The starting design is a 92-residue minibinder for a helix-turn-helix protein from Weeksellaceae.

Target sequence: MLVSDTQILKLPQILKDEGRINLIKEFYEDTGIPKAWFSNVKNQEKRGRAFHFTAGQIQVILKVYNIDANWIFGIGTNVYRSGNKRLEKSL

Starting binder sequence: MKDKVKVKPIFEIVDEDDEDDILLHVVQIEEGENVYFIYVKNPKDTGKWAVLVLGQNEKTLEGSHEKIAVVDTLEEAKEVAFKTVEERFLNQ

A model of the two together, with the target as the first chain:
């Protein structure tokens, strides 16, 4: 389990809790990353075979949600890049 | 020349989100540095079963995702999944 795996697995719920998306499936739709890909990353240790998010998938996540790359790789504590002004909506 | 292929049935339903899709992992295939998963899903709005293949190379992390069929029943979807194992991974 990479640090980037852990962070990305948490990210859809973080975005939903903060009202940036309404449904977890919006994350899969917005990024083009299938739900099954998340399941494979989540269960990699149970299945005895590593499975990770690709560099291209990480790039899309960073771009779509203005995510801080340092947070993805466990270097920084800020989820979002500074100057993020997009609000999805009030709950 | 042919790498050893490991085929591992899974048969695990994934229903962890507030999505309406039914998703079943069918089989994991290991071929050298590559891992593949064949899974099936029944999107709520179609009522049919899509059969899909995910793949990744463990060293480069390059990945693939492909829909290979849409069928009417889960049993047909499982048949397509295992036929794909034979045609793509066992009979190279």
């Amino acid at each position: 389990m990479l640090v980037s795996d852990t962070q990305i697995l948490k990210l859809p719920q973080i975005l939903k809790d903060e009202g940036r998306i309404n449904l977890i499936k919006e994350f899969y739709e917005d990024t083009g990353i299938p739900k099954a890909w998340f399941s494979n990353v989540k269960n990699q240790e149970k299945r005895g075979r590593a499975f990770h998010f690709t560099a291209g998938q990480i790039q899309v996540i960073l771009k779509v949600y203005n995510i801080d790359a340092n947070w993805i790789f466990g270097i920084g504590t800020n989820v979002y890049r500074s100057g993020n002004k997009r609000l999805e909506k009030s709950l | 020349m042919k790498d050893k292929v490991k085929v591992k049935p899974i048969f695990e339903i994934v229903d962890e989100d507030d999505e309406d899709d039914i998703l079943l992992h069918v089989v994991q295939i290991e071929e050298g540095e590559n891992v593949y998963f064949i899974y099936v899903k029944n999107p709520k709005d179609t009522g049919k079963w899509a059969v899909l293949v995910l793949g990744q190379n463990e060293k480069t992390l390059e990945g693939s995702h492909e829909k290979i069929a849409v069928v009417d029943t889960l049993e047909e979807a499982k048949e397509v999944a295992f036929k794909t194992v034979e045609e793509r991974f066992l009979n190279q």

The binder lays several strands across a target helix and the loop that follows it. In the middle, binder Leu23, Tyr39 and Leu54 surround target Ala36, while binder Val35, Phe37 and Gln56 meet target Phe51. Acidic residues line the edges: binder Glu12 pairs with target Lys46 and Arg47, binder Glu30 and Glu58 pair with target Arg49, and the binder loop from Glu16 to Glu19 reaches several target lysines.

Every structure and outcome here is computed, and none has been checked by experiment. From now on, residues belong to the binder unless marked as the target's.

## Mutant 1

When introduced into this binder, D18R/E58W/L61S is predicted to impair binding severely. The model cannot place the mutant reliably, so only the old contacts can guide us. Asp18 and Glu58 form salt bridges with target Lys16 and Arg49, and Leu61 rests against target His52. Losing any of these could matter. The starting design remains the current lead.

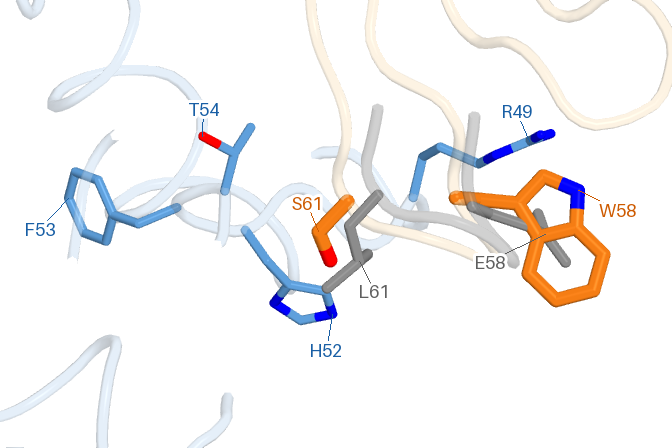
E58W and L61S, overlaid on the earlier pose near target Arg49 and His52, with old side chains gray, new ones orange and target residues blue. Each close-up shows one of several predicted models, with close polar atoms joined by dashes; the discussion ignores those that don't recur across predictions.

## Mutant 2

Note on F37Y/L54R: predicted binding goes down sharply, and no dependable bound arrangement emerges. In the current lead, Phe37 lies against target Asn40, Arg47 and Phe51, and Leu54 covers target Ala36 and Trp37. Burying a charge on that nonpolar pair is plausibly costly, though this mutant cannot separate the two edits.

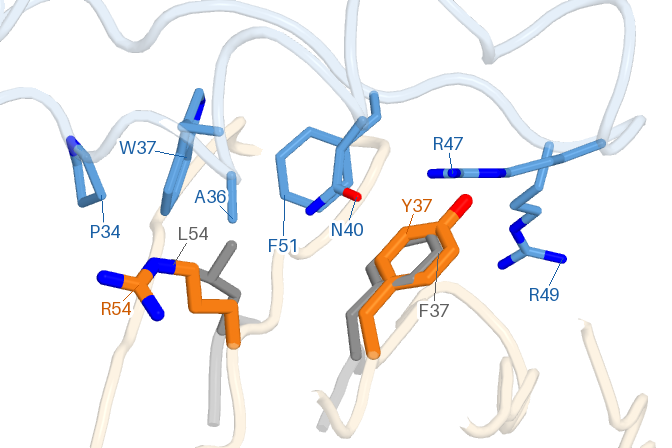
L54R and F37Y beside target Ala36, Trp37, Asn40, Arg47 and Phe51.

## Mutant 3

Judged against the current lead, E58R/H65R confers greatly diminished binding in the prediction. Arg58 replaces a salt bridge to target Arg49 with a like charge, and the backbone hydrogen bond from Gly32 to that arginine disappears. Arg65 still touches target Pro34. Repulsion is a reasonable suspect, although Arg65 may contribute.

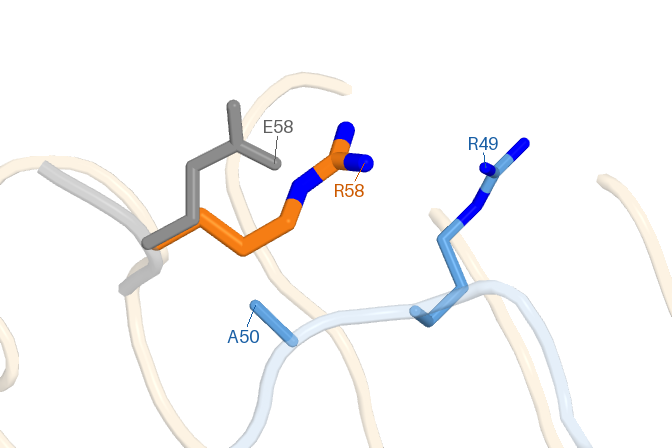
E58R beside target Arg49 and Ala50.

## Mutant 4

Per the model, E19D/H25D probably leaves recognition of the target intact. The shorter Asp19 keeps the salt bridge to target Lys35 but no longer reaches target Tyr28. Asp25 retains the hydrogen bond to target Ser39 and trades contact with target Ala36 for a salt bridge to target Arg47. Gains and losses may cancel, and neither edit is kept.

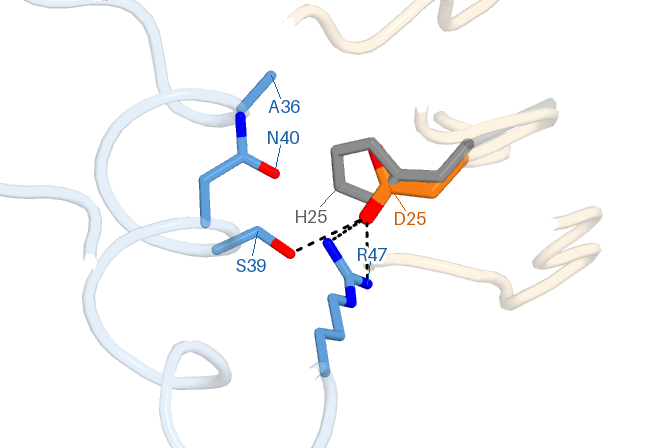
H25D among target Ala36, Ser39, Asn40 and Arg47.

## Mutant 5

Introduced into this binder, Y39L/H65V has essentially no effect on predicted binding. Leu39 touches target Ala36 as the tyrosine does, and Val65 meets target Trp37 as well as target Pro34. Smaller nonpolar side chains seem adequate on this surface, but the current lead stands.

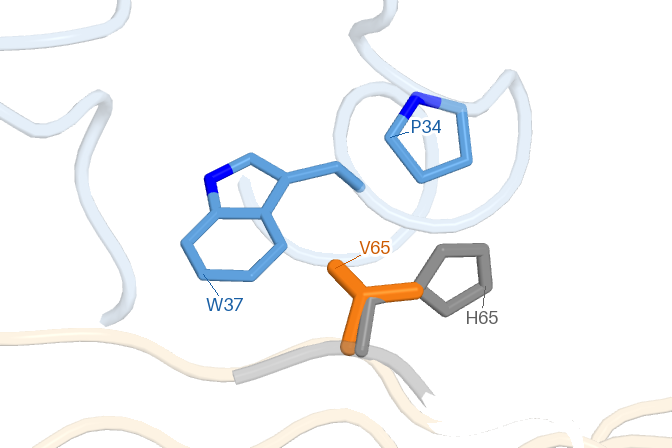
H65V beside target Pro34 and Trp37.

## Mutant 6

Note on E33K/Q56F: computed binding falls steeply, and the mutant's placement is too uncertain to read. In the current lead, Gln56 lies along target Phe51 and His52 and hydrogen-bonds to the latter's backbone, which a phenyl ring cannot do. Glu33 bonds through its backbone to target Arg49, so lysine there may also bring an unwelcome positive charge.

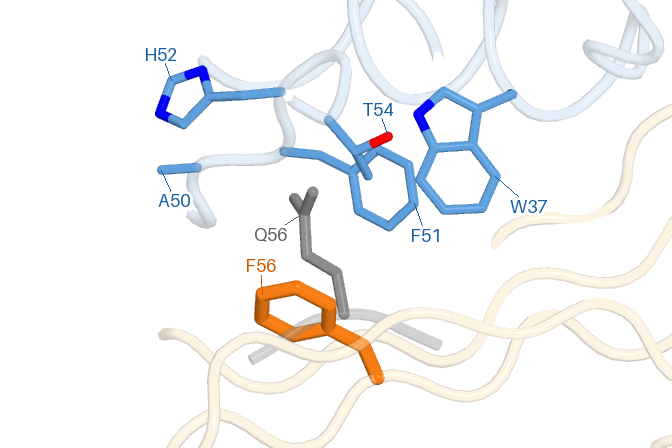
Q56F, overlaid on the earlier pose near target Trp37, Phe51 and His52.

## Mutant 7

Compared with the current lead, K8R/L54F/E58K confers weaker predicted binding. Arg8 puts positive charge near target Arg49, while Lys58 gives up the salt bridge to it. Phe54 adds contact with target Pro34, yet Asp18 loses its bonds to target Lys16 and Ile24. Either the charges or the larger ring could be unsettling the fit.

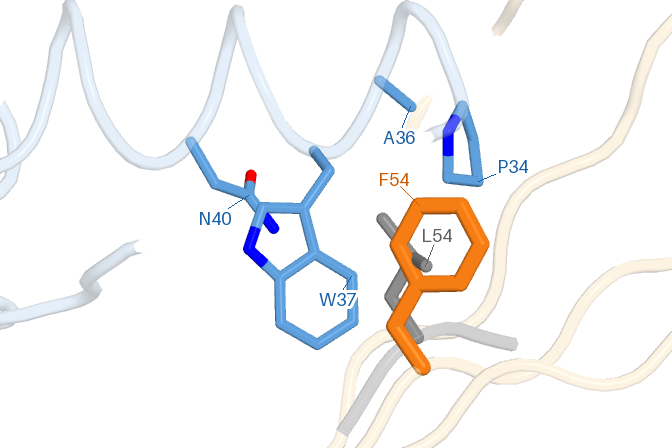
L54F among target Pro34, Ala36, Trp37 and Asn40.

## Mutant 8

Per the model, K8D/D18A/L54Y probably impairs recognition of the target. Ala18 abandons the aspartate's hold on target Lys16, Leu23 and Ile24, and Asp8 finds no lasting partner. Tyr54 reaches further than leucine, touching target Asn40 and Phe51 and bonding to the backbone of target Ala36. Extra contacts at one position need not improve the whole interface.

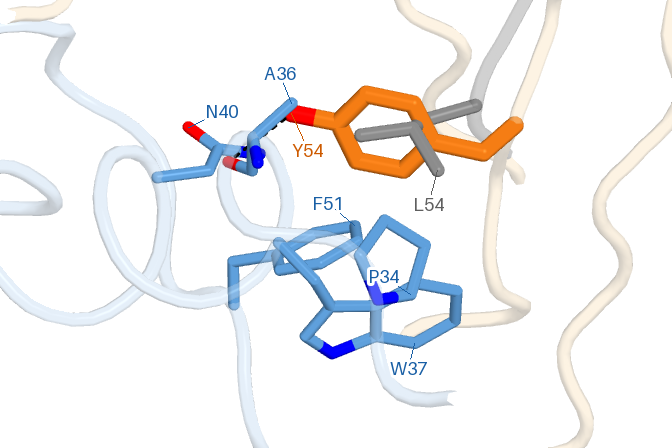
L54Y among target Ala36, Trp37, Asn40 and Phe51.

## Mutant 9

When introduced into this binder, D15H/H25N/L61E is expected to impair binding. Asn25 only grazes the target, losing the histidine's hydrogen bond to target Ser39. Glu61 still meets target His52, but places a charge where leucine offers a nonpolar surface. Position 15 hardly engages in either form, so the other two edits are likelier causes.

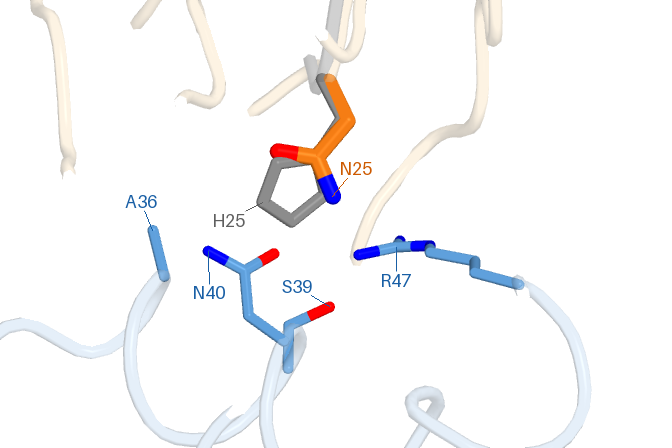
H25N near target Ala36, Ser39, Asn40 and Arg47.

## Mutant 10

Note on I10D/L54K: modelled binding drops a long way, leaving no trustworthy pose. The edits put charges in place of Ile10, which leans on target Arg47, and Leu54, which covers target Ala36 and Trp37. The resemblance to mutant 2 suggests that position 54 tolerates positive charge poorly.

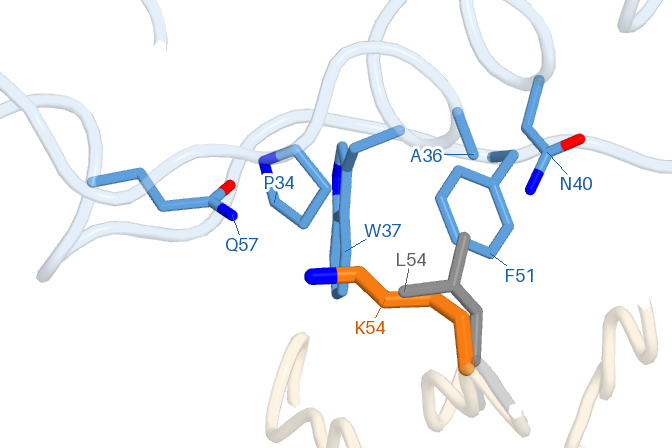
L54K, overlaid on the earlier pose near target Pro34, Ala36 and Trp37.

## Mutant 11

Judged against the current lead, D3E/F37Y confers improved predicted binding, and both edits carry forward. Position 3 makes no lasting contact before or after. Tyr37 keeps the phenylalanine's neighbors, target Asn40, Arg47 and Phe51, while Ile10 slips off target Arg47. A hydroxyl may suit this partly polar site, but the contacts do not explain the gain. The result does point to L54R as the likelier problem in mutant 2.

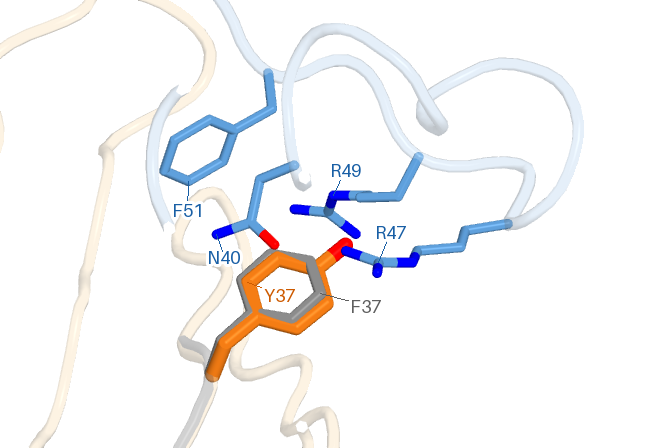
F37Y among target Asn40, Arg47, Arg49 and Phe51.

## Mutant 12

Per the model, Q28D/E58Q probably enhances recognition of the target, and this mutant becomes the current lead. Asp28 takes up a salt bridge with target Arg49, while Gln58 exchanges that pairing for a hydrogen bond to the backbone of target Ala50. Tyr37 and Tyr39 gain hydrogen bonds to target Arg49 and Asn40, respectively, although Glu12 loses its salt bridges. Either edit, or both, could account for the benefit.

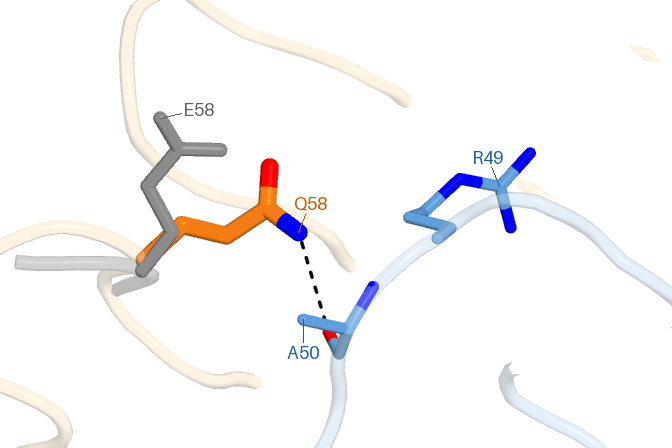
E58Q beside target Arg49 and Ala50.

## Mutant 13

Added to this binder, D18N/E30S/E62H has no appreciable effect on predicted binding and is not kept. Asp18 only brushes the target in the current lead, so there may be little to lose when Asn18 disengages. Ser30 replaces a salt bridge to target Arg49 with a hydrogen bond, which perhaps compensates. Position 62 stays out of the interface.

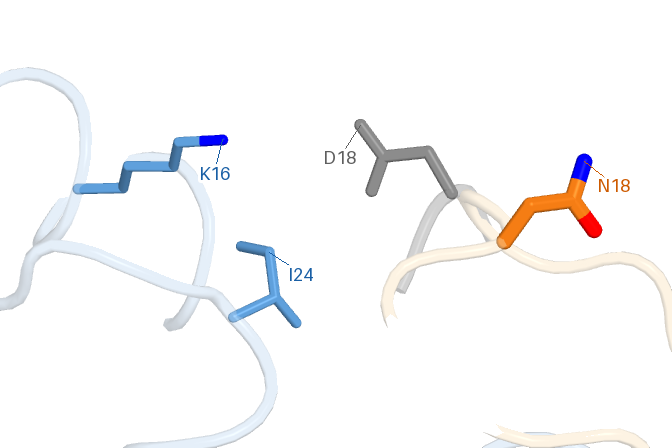
D18N near target Lys16 and Ile24.

## Mutant 14

Note on E19M/H25E/H65T: predicted binding goes down. Met19 loses an already faint contact, and Glu25 fails to replace the histidine's hydrogen bond to target Arg47. Thr65 stays against target Pro34 but gives up target Trp37 and a hydrogen bond to the backbone of target Gly32. The cost may be spread over several positions.

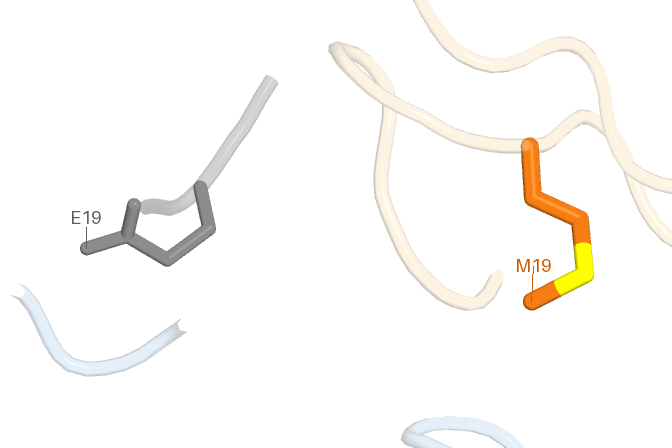
E19M, with the old binder overlaid on the new pose and no target residue close enough to draw.

## Mutant 15

Set against the current lead, D21Y/H25Y confers diminished binding in the model. Tyr21 settles onto target Lys35 and Ala36 while Leu23 loses both, suggesting that one side chain displaces the other. Tyr25 lacks the histidine's bond to target Arg47, and Glu30 loses its salt bridge to target Arg49.

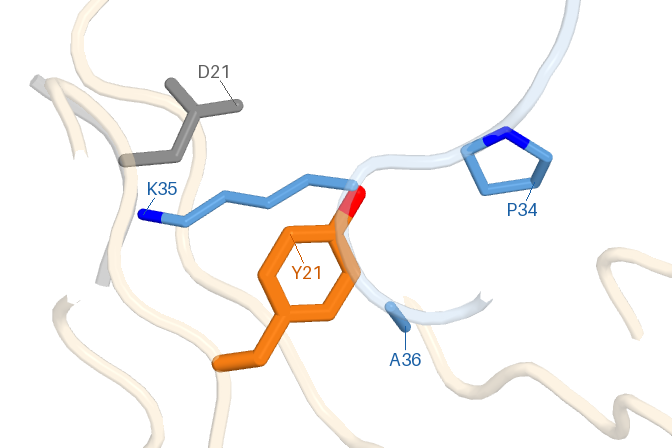
D21Y near target Pro34, Lys35 and Ala36, with the old binder overlaid on the new pose.

## Mutant 16

Per the model, L23A/Q58E probably impairs recognition of the target severely. Ala23 no longer reaches target Lys35 and Ala36. Glu58 loses the hydrogen bond to the backbone of target Ala50 and only skims target Arg49, without recovering the original salt bridge. Both edits remove an interaction, so their shares of the loss are unresolved.

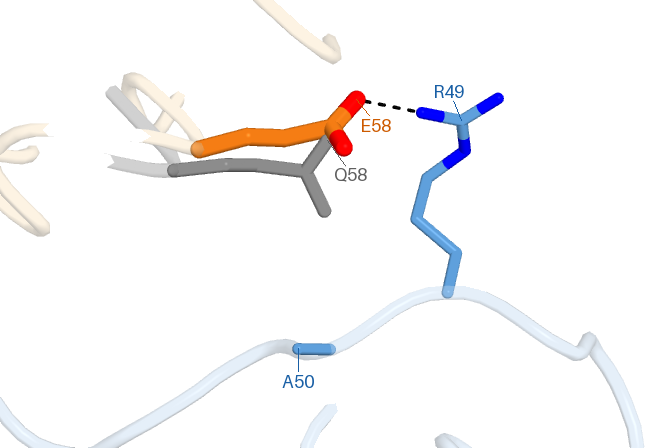
Q58E beside target Arg49 and Ala50.

## Mutant 17

When introduced into this binder, F11N/H25A/D28Q is predicted to improve binding, and all three edits are kept. Ala25 gives up the hydrogen bond to target Arg47, while Gln28 trades the salt bridge with target Arg49 for a bond to the backbone of target Arg47. Position 11 has no lasting contact in either form. Meanwhile, Ile10 returns to target Arg47, and Glu12 again pairs with target Lys46 and Arg47. A better arrangement around that arginine may outweigh the losses, though no single edit can be credited.

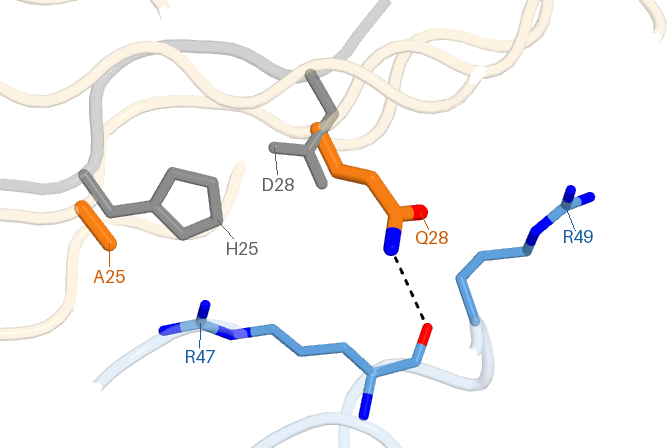
D28Q and H25A near target Arg47 and Arg49.

## The resulting design

The best design overall is mutant 17, which has a confidently modelled interface and is predicted to bind far better than the start. It carries D3E/F11N/H25A/F37Y/E58Q, with position 28 back at its original glutamine.

Final binder sequence: MKEKVKVKPINEIVDEDDEDDILLAVVQIEEGENVYYIYVKNPKDTGKWAVLVLGQNQKTLEGSHEKIAVVDTLEEAKEVAFKTVEERFLNQ

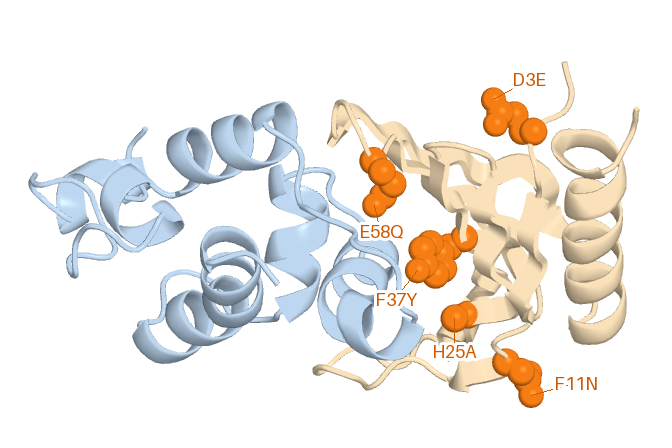
The whole final complex, with the target pale blue, the binder pale orange and the side chains that differ from the start as orange spheres.

The predictions favor a largely nonpolar center with acidic and neutral polar edges, although edits always come in groups, so each preference is an inference. At the center, they favor leucines at 23 and 54 over target Lys35, Ala36 and Trp37, with Val35 and Tyr37 against target Phe51. Glutamines at 56 and 58 supply hydrogen bonds to the backbone of the target loop, and Leu61 covers target His52. At the edges, Glu12, Asp18 and Glu30 answer the target's lysines and arginines.

Some positions appear to allow a choice. Positions 18 and 30 accept neutral polar residues in one mutant, 39 and 65 accept leucine and valine, and both aspartate and glutamine at 28 occur in improved designs. Position 25 appears to need nothing larger than alanine.

The predictions argue against positive charge near target Arg49, especially at 58, against charged or aromatic residues at 54, and against trimming Leu23 or replacing Gln56 with a nonpolar ring.